An arginine on a helix, with a histidine one turn away and a hydrophobic patch alongside, marks the binding site on this target, the MTTase N-terminal domain of tRNA-2-methylthio-N(6)-dimethylallyladenosine synthase from Thermoanaerobacter pseudethanolicus. The binder is a 119-residue nanobody (VHH).

Target sequence: LYYHIETYGCQMNVHDSEKLAGMLEKMGYKYTENLEQADVLLFNTCAVREHAEIRVLGRVSQMKELKARNPNLIIGVSGCMMQEKNVVEAIKEKYSYIDIVFGTHNIYKFPQLLWEALN

Starting binder: EVQLVESGGGLVQPGRSLTLSCAASGFIVEDYIMGWYRQAPGKQRELVAAIFDILIRYADSVKGRFTISRDNAKNSIYLQMNSLRPEDTALYYCAREIIYFPDDVHTYWGQGTQVTVSS

All structures and binding changes here are computed, not measured, and reflect how a prediction model rates each variant's interface. Numbering is sequential along each chain, with no antibody scheme. Each trial mutates the incumbent, the best design so far, and is compared with it.

Trial 1 is D53P: a far worse predicted binder. In the incumbent, this CDR2 aspartate lies against target K94 and Y95, forming a salt bridge with the lysine and a hydrogen bond with the tyrosine. Proline offers neither interaction and also restricts the backbone. Either effect could explain the drop, but the mutant has no reliable modelled complex to inspect.

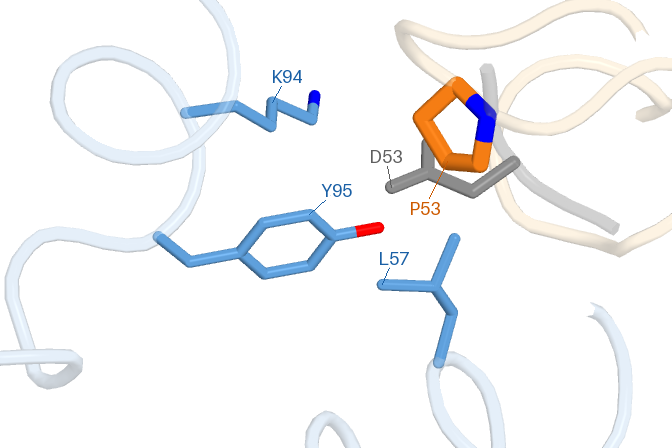
Binder D53P, with the old side chain in gray, the new one in orange, and target L57, K94 and Y95 in blue. The close-ups each come from a single predicted structure, whose polar contacts are dashed; the text counts only contacts that most of the models share.

Swapped into the incumbent in trial 2, I33F+A50P severely impairs predicted binding. Binder I33 in CDR1 rests on target I54, R55 and G58, while A50 in CDR2 grazes target H51 and I54. The mutant cannot be placed with confidence. Phenylalanine may crowd the helix and proline may distort the start of CDR2, but their effects cannot be separated.

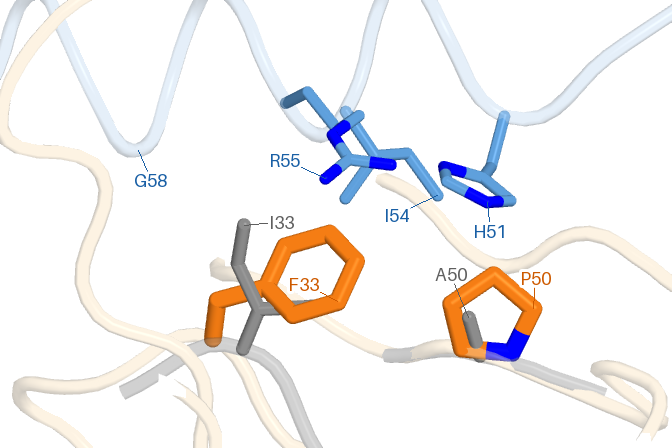
Binder I33F+A50P beside target H51, I54, R55 and G58.

In trial 3 the binder is changed by E97Q. What follows is a large loss of predicted binding. E97 in CDR3 forms a hydrogen bond with target H51 and a salt bridge with target R55, whereas the glutamine variant finds no dependable pose. Glutamine is about the same size and can still hydrogen-bond, so the missing negative charge is the likely cause.

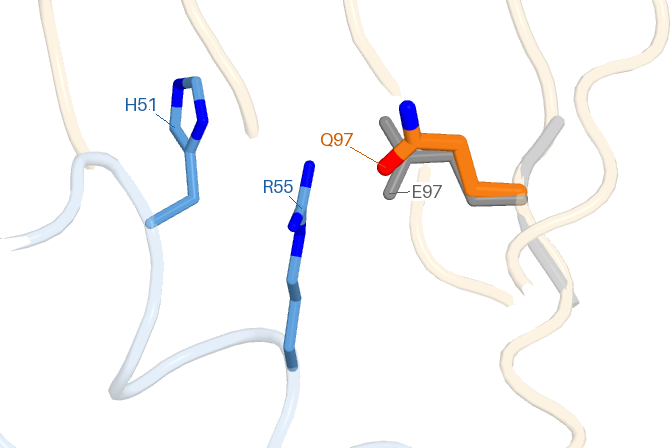
Binder E97Q beside target H51 and R55.

Trial 4 is F101V: essentially no change in predicted binding. The CDR3 phenylalanine only brushes target E6, Y8 and R59, and valine makes no lasting contact, so the ring seems dispensable. Elsewhere, binder Y37 gains a hydrogen bond to target H51 and binder R57 a salt bridge to target E84, without net benefit. The incumbent stays.

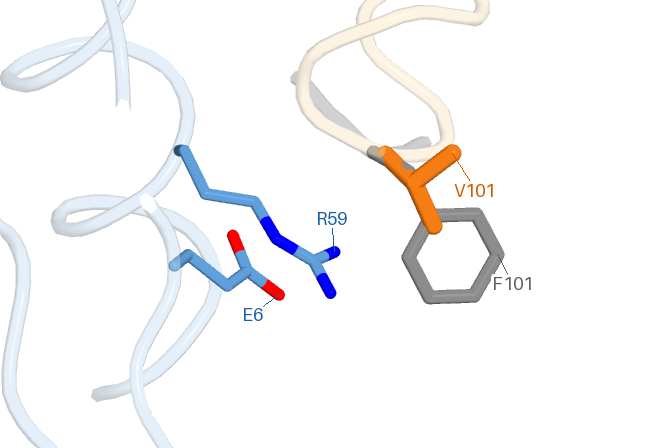
Binder F101V near target E6 and R59.

Introduced in trial 5, R57K sharply weakens predicted binding. The CDR2 arginine lies along target E50 and I54 and pairs with the charge of target E53. Lysine keeps the positive charge, yet gives no trustworthy complex. The site probably needs the longer reach of arginine or its broad, flat guanidinium group.

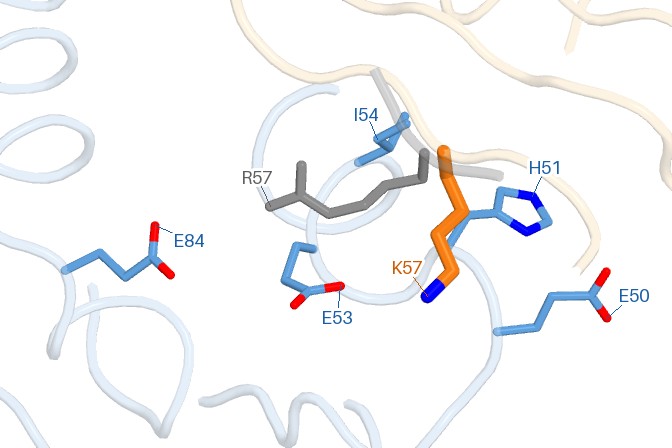
Binder R57K among target E50, H51, E53, I54 and E84.

Trial 6 changes the binder by Y58I, and predicted binding is impaired. The CDR2 tyrosine makes only glancing contact with target E50, and the mutant's placement is uncertain. So light a contact does not explain the loss.

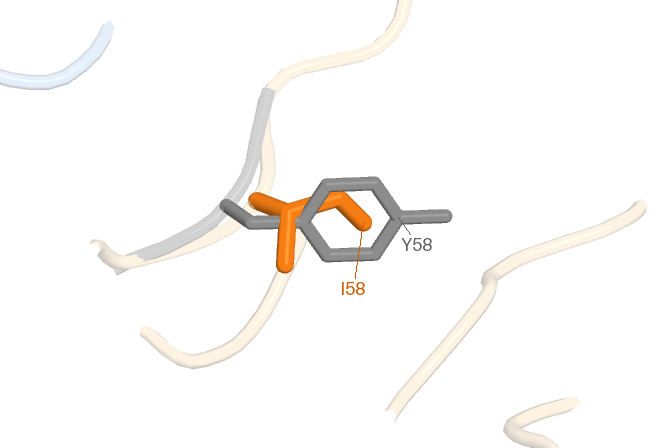
Binder Y58I, with no target residue near enough to draw.

Trial 7 is F52S: a much poorer binder by prediction. The CDR2 ring covers target L57, G58 and S61, where the glycine leaves room for a large side chain to lie close to the helix. Serine is presumably too small and polar to cover that surface, and no convincing pose emerges.

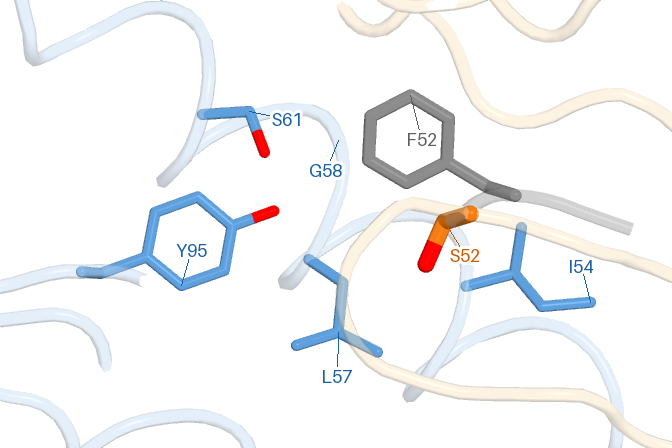
Binder F52S beside target I54, L57, G58, S61 and Y95.

Swapped into the incumbent in trial 8, I99V boosts predicted binding and is carried forward. Both CDR3 residues sit against target Y8, R55 and R59 and make a backbone hydrogen bond to target Q62. Valine keeps the beta branch with one carbon fewer and may fit more easily, though the unchanged contacts do not account for the gain.

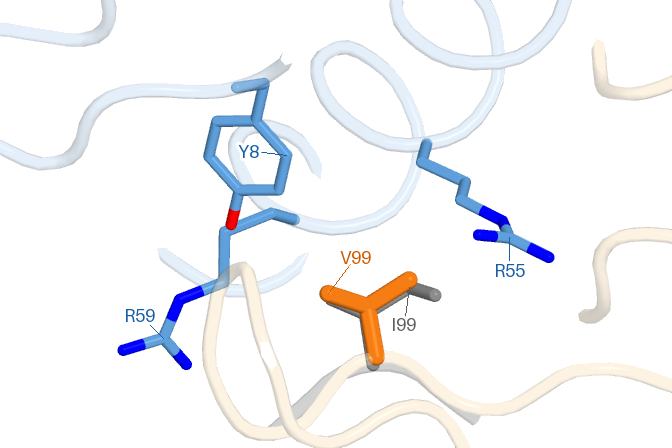
Binder I99V beside target Y8, R55 and R59.

In trial 9 the binder is changed by F101G. Predicted binding is enhanced, and the mutation joins I99V in the incumbent. The phenylalanine now skims only target Y8, while glycine lightly touches target E6, Y8 and R59. These faint contacts explain little. Since valine here made no difference, the benefit may come from glycine's backbone freedom more than from removal of the ring.

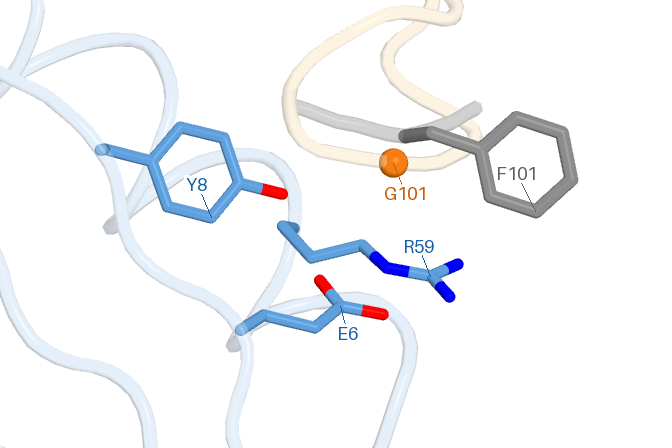
Binder F101G near target E6, Y8 and R59.

Trial 10 is L55F: a worse predicted binder. The CDR2 leucine nestles against target E53, I54 and L57, whereas phenylalanine meets target L57 and Y95. Binder D53 loses its packing against target Y95, and binder I54 leaves target A90, although binder Y37 gains a hydrogen bond to target R55. The larger ring appears to displace its neighbors in the loop.

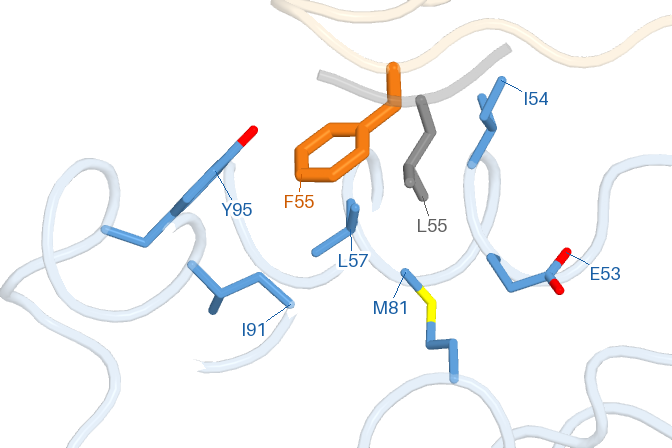
Binder L55F among target E53, I54, L57, M81, I91 and Y95.

Made together in trial 11, E97D+G101R greatly impairs predicted binding. In the incumbent, E97 bonds to target H51 and R55 and G101 lies near target E6, Y8 and R59; the mutant has no reliable pose. Aspartate keeps the charge but may fall short of its partners, while arginine could stiffen the loop or repel target R59. Either mutation could be responsible.

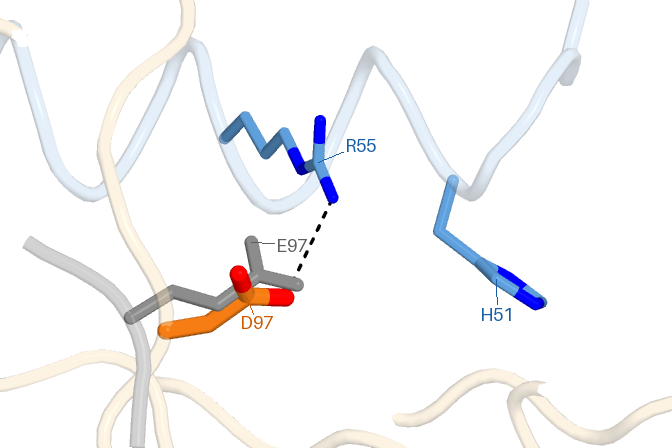
Binder E97D beside target H51 and R55.

Trial 12 changes the binder by I33R+F52H. What follows is a steep fall in predicted binding. Between them, binder I33 and F52 cover the target helix from I54 to S61, both touching G58. The new contacts cannot be modelled with confidence. Both replacements are more polar, and the arginine would sit near target R55, but the trial isolates neither.

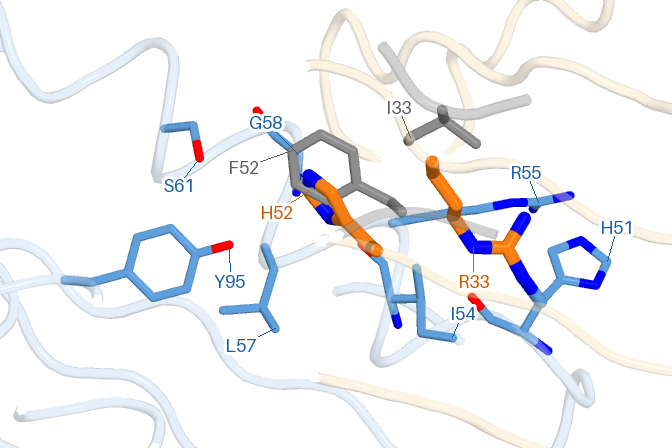
Binder I33R+F52H beside target I54, R55, L57, G58 and S61.

Trial 13 is Y100H: no appreciable change in predicted binding, so the incumbent stays. This CDR3 position hydrogen-bonds to target R59 through its backbone. Histidine keeps that bond, which probably explains why the side chain matters little.

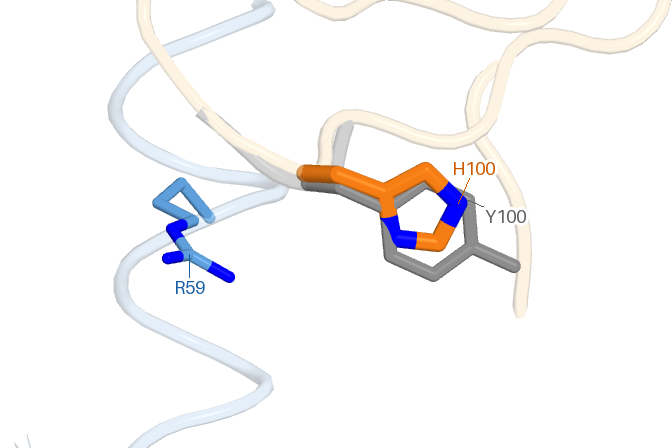
Binder Y100H beside target R59.

Placed in the incumbent in trial 14, I33V+V99Q strongly reduces predicted binding. The shorter V33 retains target I54 but no longer reaches R55 or G58. Q99 keeps the contacts of valine, though with a polar side chain. Binder A50 and F52 settle onto target I54 as binder R57 leaves it. Thinner packing at 33 and the cost of burying an amide at 99 are both plausible causes.

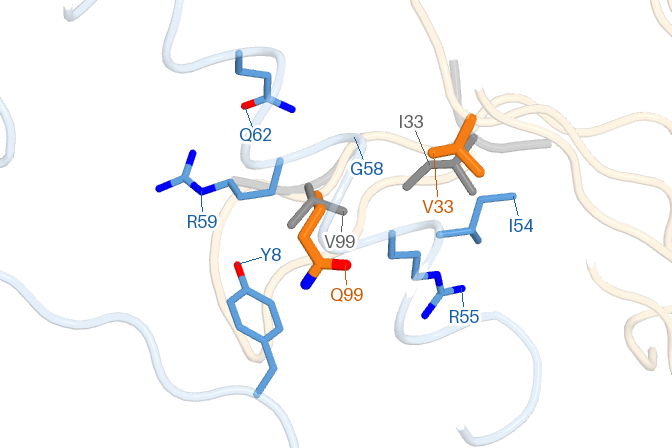
Binder I33V+V99Q among target Y8, I54, R55, G58, R59 and Q62.

In trial 15 the binder is changed by Y100Q+T107I. There is about no net effect on predicted binding, and neither mutation is kept. Glutamine preserves the backbone hydrogen bond to target R59, as histidine did. Further along CDR3, T107 has no stable contact and isoleucine merely grazes target R55.

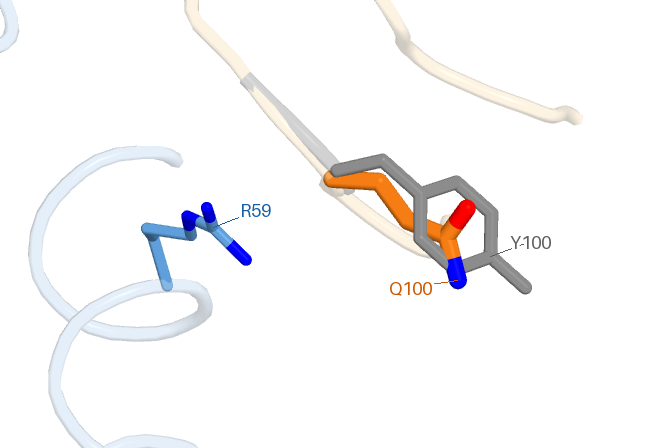
Binder Y100Q beside target R59.

Trial 16 is L55G: a far weaker predicted binder. Leucine's packing against target E53, I54 and L57 dwindles to faint contact with I54 and L57, and binder D53 again stops resting on target Y95. Glycine probably leaves a gap. With phenylalanine also unfavorable, the position seems to suit a mid-sized aliphatic side chain.

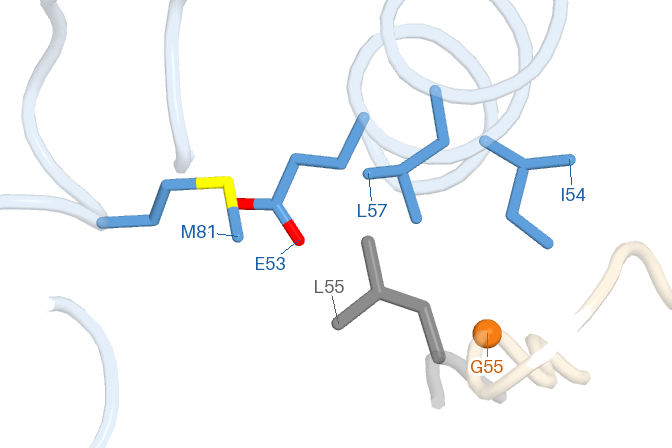
Binder L55G beside target E53, I54, L57 and M81.

Swapped in for trial 17, I54F+H106E improves predicted binding, and both mutations enter the incumbent. Binder I54 in CDR2 reaches only target A90, while phenylalanine spreads across the hydrophobic patch of target L57, V87, A90, I91 and Y95. Binder A50 also gains packing against target I54, and binder R57 a salt bridge to target E84. Position 106 in CDR3 has no persistent contact before or after. The contacts point toward the ring, but neither mutation is tested alone, so the gain belongs to the pair.

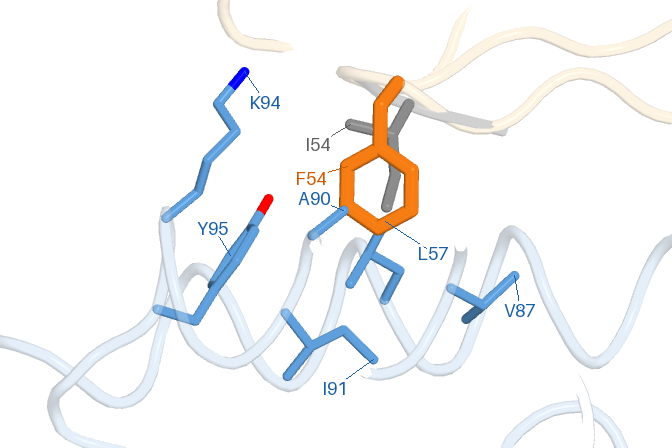
Binder I54F among target L57, V87, A90, I91, K94 and Y95.

Trial 18 changes the binder by F54N+V99L. The predicted result is severe impairment. Asparagine gives up the hydrophobic patch and just brushes target K94. Leucine still meets target Y8, R55 and R59 but loses the backbone hydrogen bond to Q62. Binder A50 and D53 lose their packing against target I54 and Y95 respectively, and binder R57 trades its salt bridge to target E84 for contact with target H51. Both loops give something up, so both mutations may contribute.

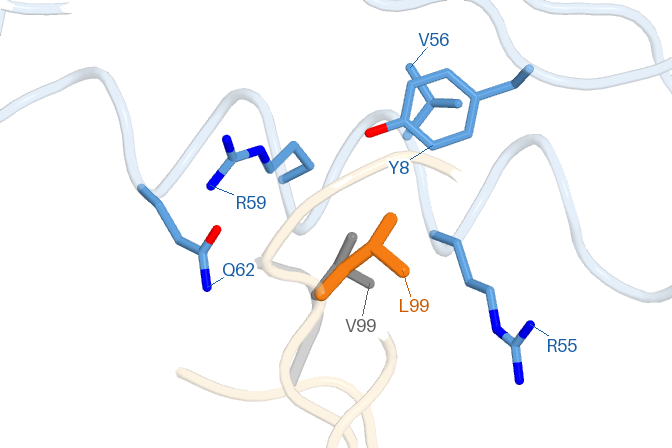
Binder V99L beside target Y8, R55, V56, R59 and Q62.

The best design of the series carries I54F+I99V+F101G+H106E. Its interface is modelled with confidence, and it is predicted to bind far better than the start.

Final binder: EVQLVESGGGLVQPGRSLTLSCAASGFIVEDYIMGWYRQAPGKQRELVAAIFDFLIRYADSVKGRFTISRDNAKNSIYLQMNSLRPEDTALYYCAREIVYGPDDVETYWGQGTQVTVSS

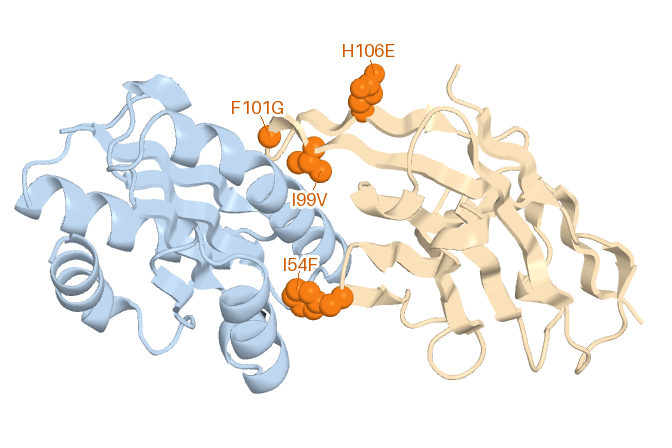
The whole final complex, with the target in pale blue, the binder in pale orange and the side chains that differ from the start as orange spheres.

Against this target, the predictions favor a binder that covers the helix around target I54, L57 and G58 with well-fitted hydrophobic side chains: isoleucine at 33, phenylalanine at 52 and leucine at 55. Phenylalanine at binder 54, favored in combination with E106, extends that cover to target V87, A90, I91 and Y95. Around this core they favor specific charged partners: binder D53 for target K94 and Y95, binder R57 for target E53 and E84, and binder E97 for target H51 and R55. In CDR3 they prefer a compact valine at 99 and glycine at 101, while position 100 bonds through its backbone and accepts tyrosine, histidine or glutamine.

The changes to avoid, by the same predictions, are neutralizing binder E97, replacing R57 with lysine, putting proline at 53 or a small polar residue at 52, and making 55 much larger or smaller. Binder Y58 is also best kept, despite its light contact with the target.